Scientist: How can a binder cover exposed phenylalanines and leucines on a helical surface while also accommodating the charged side chains around them? That is the problem posed by this target, a DUF2383 domain-containing protein from Gammaproteobacteria.

The target sequence is MSVLRSDLQVALDDLHVALMASADDYRDAAEFVSDDTVKELFVQIAEKRQVLAQSAEKAIRASDDLPSAPDPDRQTGQHFLQRLEAAFSADQTVEIIEQRLTEESQLEQLVSAAEMSVMDKEYPSLRPDCLKSIKEAREELDRAKKRQ

The starting 93-residue minibinder is SDEEIRAIMKSIARQFYDKILEEAREEAPNLTEEEIEELVEEILEEMREKLEEELAEHVPDDDEERREIIDKIFDRIREALLKLFRHFRRRRQ

This is the structural model for those sequences.
């Protein structure tokens, strides 16, 4: 049992997996959305999520752990279903933006969970930086939706 | 109405979701690119046939504008299907 991860290692890996998935989700959505301004916004958010994921990865490796990645088959299935829901929508771009907003809420819940606070002592900026990125993404997504 | 057509199409797509995902996982690794394109067109034809049955029962009036909307939706579904099948093909390749 001493080979099991600590609470810190579990929290860091869960955060890393969620941030990588967020970046992948935005890249997929950017490929599917037809509006060029929205596509560019999604690419910019994906890049920011990748940078945050790299910060989590550094913390994981500093704890003598190895980072996990999201399951690519599960991600692809999720992206397929999201693309189908968008295709049937009266306004595909609005639906895709709303899908991103839903995922931002899910990411915020994960980052804010009580279990994740274990990282705050050693990594005091990591969760706040994630929450700042989420807040900024919501603001940009809301603005993009209103322009539709 | 346009809302009825979209609701019917969504219902039809839901009938196909699990079968499509299973076929992509199990069959795509064994297919060439050309065979994937053929299979995707077969799936779209089945979905279109089911849609025509449902429209004949519930919205029998047909016009060119409705057909154009449906065609555009199927073009987007084709994109999603191709990406799905190509993903599972690449994992074998």
């Amino acid at each position: 049992m001493s080979v099991l991860r600590s609470d810190l290692q579990v929290a860091l890996d869960d955060l890393h997996v969620a941030l990588m998935a967020s970046a992948d989700d935005y890249r997929d959505a950017a490929e599917f959305v037809s509006d060029d301004t929205v596509k560019e916004l999604f690419v910019q958010i994906a890049e920011k999520r990748q940078v945050l994921a790299q910060s989590a990865e550094k913390a994981i490796r500093a704890s003598d752990d190895l980072p996990s990645a999201p399951d690519p088959d599960r991600q692809t299935g999720q992206h397929f279903l999201q693309r189908l829901e968008a295709a049937f929508s009266a306004d595909q771009t609005v639906e895709i933006i709303e899908q991103r907003l839903t995922e931002e809420s899910q990411l915020e819940q994960l980052v804010s969970a009580a279990e994740m606070s274990v990282m705050d002592k050693e990594y005091p900026s990591l969760r706040p930086d994630c929450l700042k990125s989420i807040k900024e993404a919501r603001e940009e997504l809301d603005r993009a939706k209103k322009r539709q | 109405s346009d809302e009825e057509i979209r609701a019917i199409m969504k219902s039809i797509a839901r009938q196909f979701y699990d079968k499509i995902l299973e076929e992509a996982r199990e069959e795509a690794p064994n297919l060439t690119e050309e065979e994937i394109e053929e299979l995707v067109e077969e799936i779209l034809e089945e979905m279109r046939e089911k849609l025509e049955e449902e429209l004949a029962e519930h919205v029998p009036d047909d016009d060119e504008e409705r057909r154009e909307i449906i065609d555009k939706i199927f073009d987007r579904i084709r994109e999603a299907l191709l990406k799905l099948f190509r993903h599972f093909r690449r994992r074998r390749q």

Colleague: The binder meets that surface with helices 1 and 3. All structures and binding outcomes here are computed predictions, not measurements. Every substitution is in the binder, and each mutant is built on and compared with the baseline, the best design so far.

Scientist: Is the effect of I20V, L21R and R76F on affinity positive, negative or null?

Colleague: Strongly negative, the predictions say. In helix 1, V20 still touches the target's F80, but R21 loses that contact. In helix 3, F76 rests on the target's A87, giving up arginine's hydrogen bonds to Q92 and the F32 backbone. Either loss could contribute.

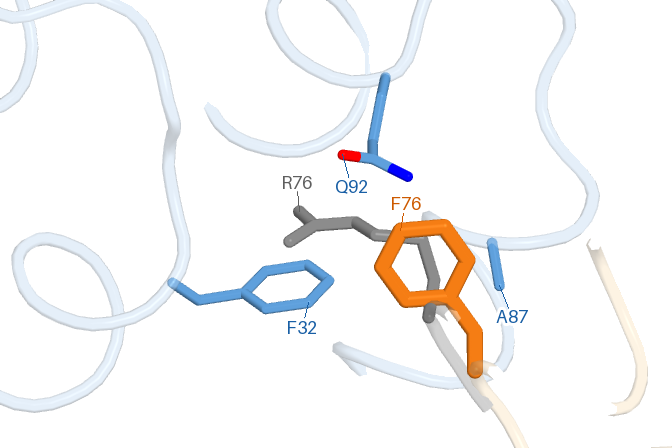
R76F near target F32, A87 and Q92, with the old side chain gray, the new one orange and target residues blue. Only one of the repeated predictions is pictured each time, with dashes for its possible hydrogen bonds; the text counts only contacts that most of the models share.

Scientist: Does the Y17F, E23L, R91L mutant retain less affinity than the baseline?

Colleague: Yes, much less is predicted. Without its hydroxyl, binder position 17 cannot hydrogen-bond to the target's E85, while L91, near the end of helix 3, forfeits a salt bridge to the target's D73. Binder position 23 makes no steady contact either way. The blame cannot be divided.

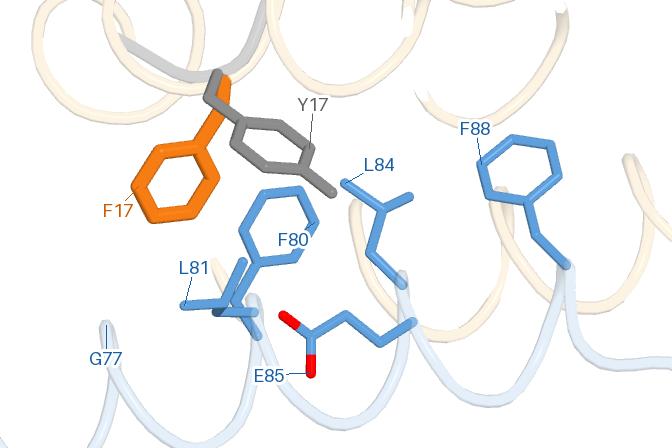
Y17F beside target F80, L81, L84 and E85.

Scientist: Would you expect Y17H, L81P and R91K to help the binder engage the target?

Colleague: No, they should hinder it badly. K91 keeps the bridge to the target's D73, but H17 loses the bond to its E85. P81 still touches the target's F80, although proline lacks a backbone NH and may distort helix 3.

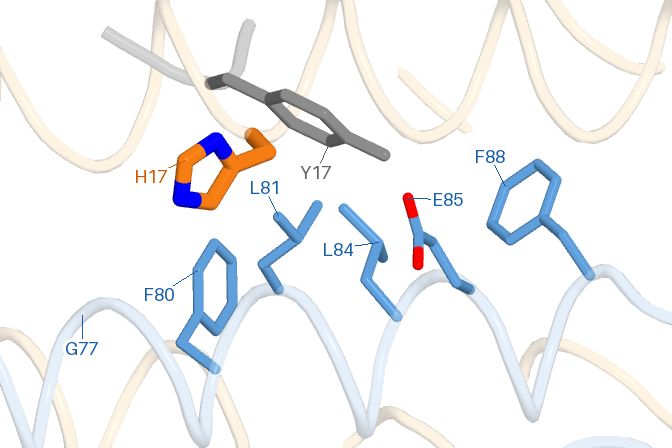
Y17H beside target F80, L81, L84 and E85.

Scientist: Relative to the baseline, is K83W a tighter or a looser binder?

Colleague: Tighter, as modelled. This helix 3 lysine forms salt bridges with the target's D28 and E31, but also sits near the like charge of its R83. Tryptophan lies against the target's T76, H79, F80 and R83, and that broad packing, with the repulsion gone, probably outweighs the lost bridges. Meanwhile, the binder's R14 and Y17 let go of the target's E85, and Y17 bonds to the G77 backbone. K83W joins the baseline.

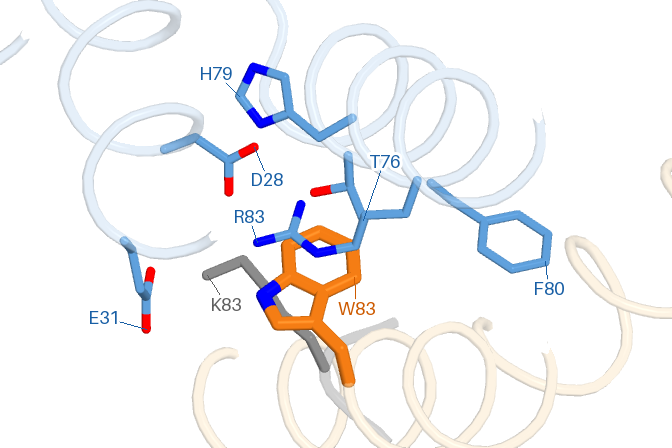
K83W among target D28, E31, T76, H79, F80 and R83.

Scientist: What effect do R6Y, L81K and R91Y have on affinity?

Colleague: A large negative one is computed. Y6, early in helix 1, packs against the target's F88 in place of backbone hydrogen bonds. K81 brings a charge beside the target's nonpolar F80, and Y91 loses hold of its P72, D73 and T76. No single cause is isolated.

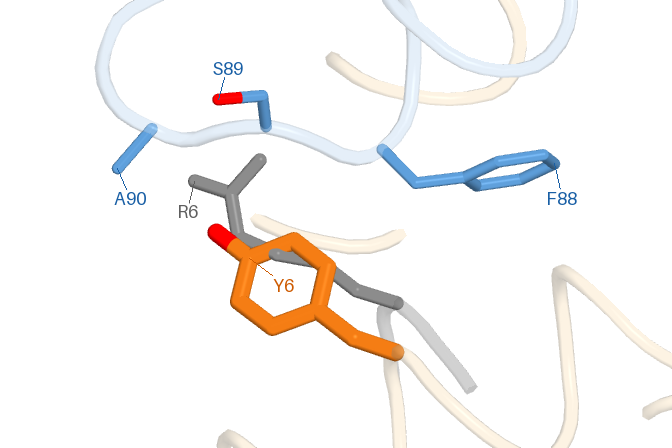
R6Y near target F88, S89 and A90.

Scientist: Does the mutant with I73L, L81K and L84I retain less affinity?

Colleague: Yes, far less is expected. In the baseline, these helix 3 positions cover the target's F88 and F80. The mutant has no reliable modelled placement, so its contacts cannot explain the result, though charged K81 is again a suspect.

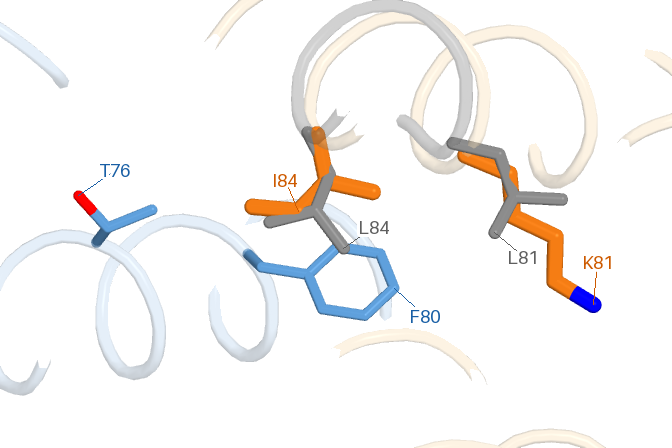
L84I and L81K near target T76 and F80.

Scientist: Would you expect R92H to help engagement?

Colleague: No, predicted engagement seems unaffected. Neither arginine nor histidine makes steady target contact from this end of helix 3, so the baseline keeps R92.

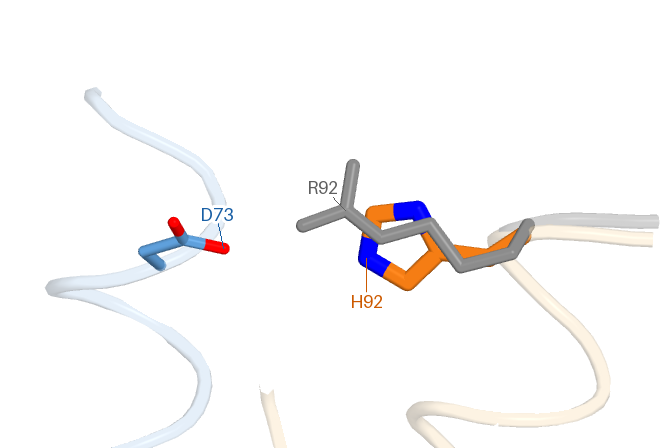
R92H shown with target D73.

Scientist: Is A13V tighter or looser?

Colleague: Neither; its computed affinity roughly matches the baseline. This helix 1 alanine touches the target's F88, and valine reaches its L84 too. There seems to be room, but the added contact brings no clear gain, and A13 stays.

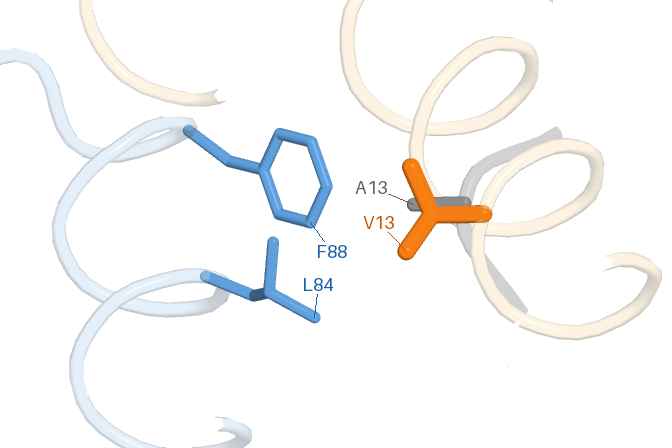
A13V beside target L84 and F88.

Scientist: Is the effect of A80Y positive, negative or null?

Colleague: Sharply negative in the prediction. This helix 3 alanine sits against the target's F80, and tyrosine also reaches its F32, R83 and A87. Yet the binder's W83 loses target H79, and its R76 loses the target's S89 backbone. I infer that the bulky ring disrupts its neighbors' fit.

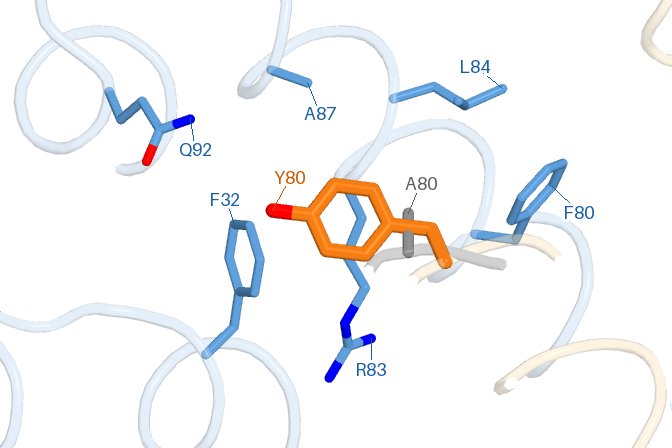
A80Y among target F32, F80, R83 and A87.

Scientist: Does L81T retain less affinity?

Colleague: No, about the same is predicted. Threonine only grazes the target's F80, so the leucine's packing there appears dispensable. The baseline is unchanged.

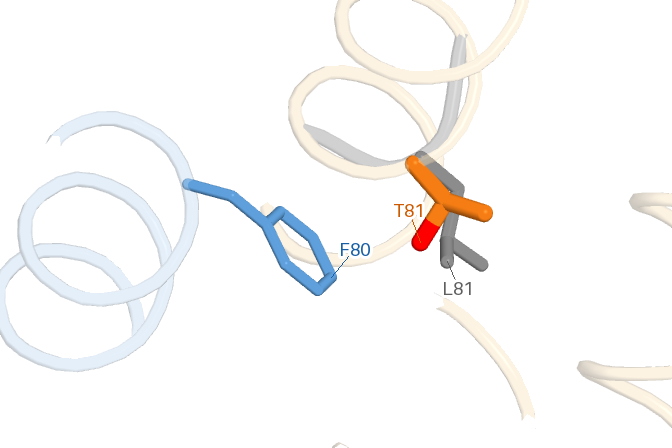
L81T beside target F80.

Scientist: Would you expect R25E, I77Y and A80S to help?

Colleague: No, they should hinder engagement severely. E25, in helix 1, puts a negative charge near the target's acidic D73. Y77 still meets the target's L84 and F88, and S80 its F80, but both bring hydroxyls to a greasy patch. Repulsion or the cost of burying polar groups could be responsible.

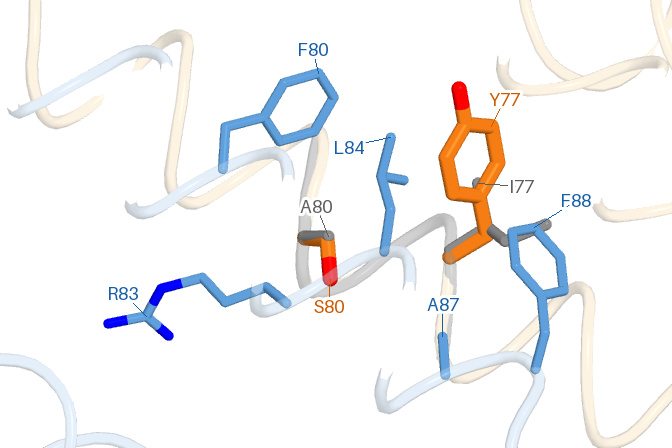
I77Y and A80S near target F80, L84 and F88.

Scientist: Does L81I bind more tightly or more loosely?

Colleague: Neither, by prediction. Isoleucine preserves the nonpolar contact with the target's F80, and although the binder's R91 slips off target P72, little changes overall. The baseline keeps leucine.

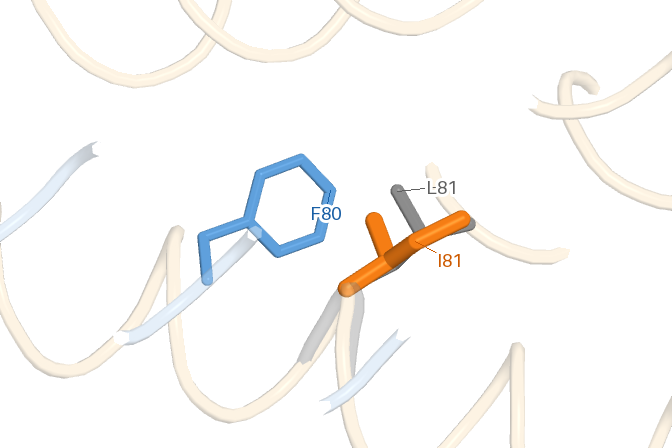
L81I beside target F80.

Scientist: What is the effect of L21Q, R76M and L81T together?

Colleague: Essentially null, as modelled. Binder position 21 moves from the target's G77 to its F80, which T81 scarcely reaches. M76 keeps the packing against the target's A87 and Q92 without arginine's hydrogen bonds, suggesting that those are not essential. None of these is carried forward.

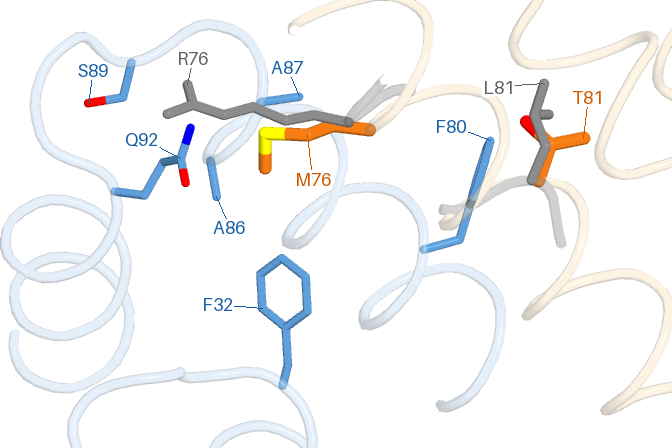
R76M and L81T near target F80, A87, S89 and Q92.

Scientist: Does the R6I, K10R, Y17F mutant retain less affinity?

Colleague: No, it is predicted to hold more. I6 trades backbone hydrogen bonds for packing on the target's F88. R10 stays against that ring and adds a salt bridge to the target's E85, as the binder's R14 now does too. F17 gives up the bond to the target's G77 but covers its F80, L81 and L84.

Nonpolar groups thus meet nonpolar ones while arginines serve the acid, a plausible reason for the gain. All three enter the baseline with shared credit, especially since Y17F also appears in an earlier, much poorer mutant.

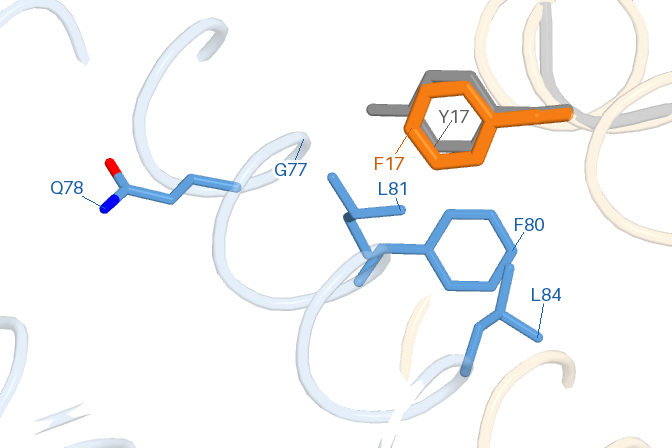
Y17F beside target G77, F80, L81 and L84.

Scientist: Would you expect L21V, R76P and L84F to help?

Colleague: No, they should be a major hindrance. V21 loses the target's G77, and P76 hardly reaches its A87 and may bend helix 3. F84 spreads over the target's T76, G77 and F80, but the binder's F17 leaves that F80 and its R10 loses the bridge to target E85. Distortion and crowding are both possible.

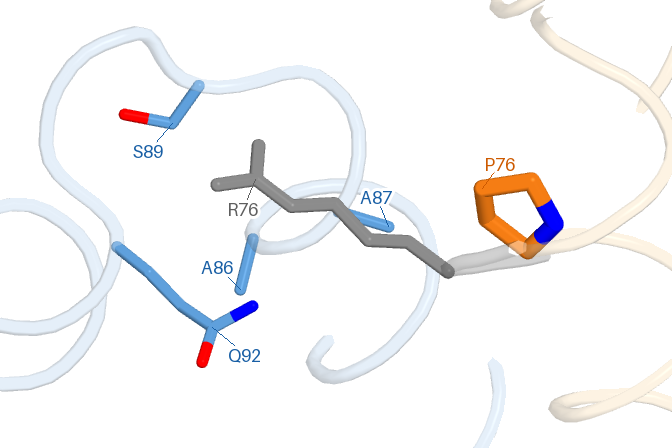
R76P near target A87, S89 and Q92.

Scientist: Is I73F tighter or looser than the baseline?

Colleague: Looser, the prediction says. Phenylalanine keeps the contact with the target's F88 and adds its A87, but the binder's I77, a helical turn away, loses target L84. The larger ring probably spoils the neighboring packing.

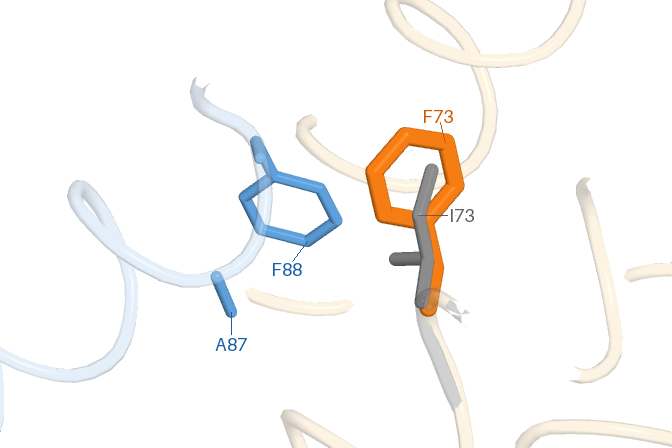
I73F beside target A87 and F88.

Scientist: Is the effect of I20W, R76E and W83D positive, negative or null?

Colleague: Negative, as computed. W20 adds the target's L84 to its F80 contact, while E76 keeps a hydrogen bond to the target's Q92 but loses those to the backbone. D83 forms a salt bridge with the target's R83 at the expense of tryptophan's broad packing. That trade is a likely cost, though it is not isolated here.

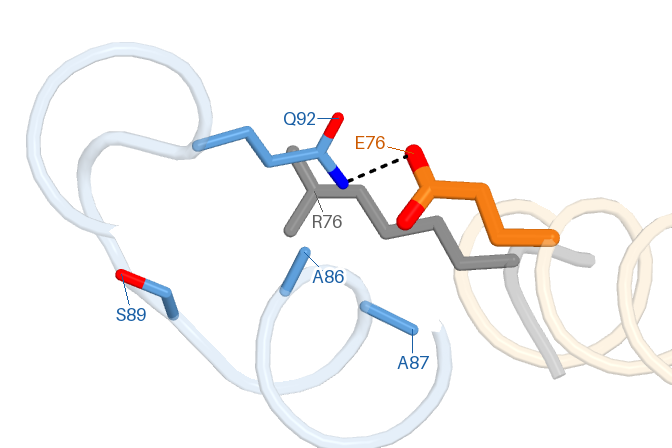
R76E near target A87, S89 and Q92.

Scientist: Which design comes out best overall?

Colleague: The one carrying R6I, K10R, Y17F and K83W, which has a confidently modelled interface and is predicted to bind far better than the start.

Its sequence is SDEEIIAIMRSIARQFFDKILEEAREEAPNLTEEEIEELVEEILEEMREKLEEELAEHVPDDDEERREIIDKIFDRIREALLWLFRHFRRRRQ

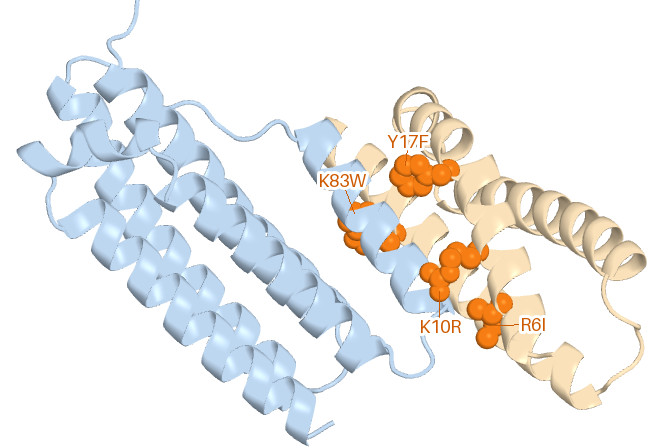
The whole final complex, with the target pale blue, the binder pale orange and side chains that differ from the start as orange spheres.

Scientist: So what does this target want from a binder?

Colleague: The predictions favor nonpolar cover for the target's F80, L81, L84 and F88, supplied by the binder's I6, A13, F17, I20, I73, I77, A80 and L84. The clearest single gain is a broad aromatic at binder position 83, spanning target T76, H79, F80 and R83. Around this core, the best design pairs its R10 and R14 with target E85, and its R91 with target D73.

Size appears to matter locally. Binder position 80 favors alanine over tyrosine, and 73 favors isoleucine over phenylalanine, while 13 accepts valine, 81 accepts threonine or isoleucine, and 76 tolerates methionine in the combination tried. On less direct evidence, from combined substitutions, the predictions argue against prolines in helix 3, lysine at binder position 81 and an acid near target D73. Extra contacts seem worth having only when the neighboring side chains still fit.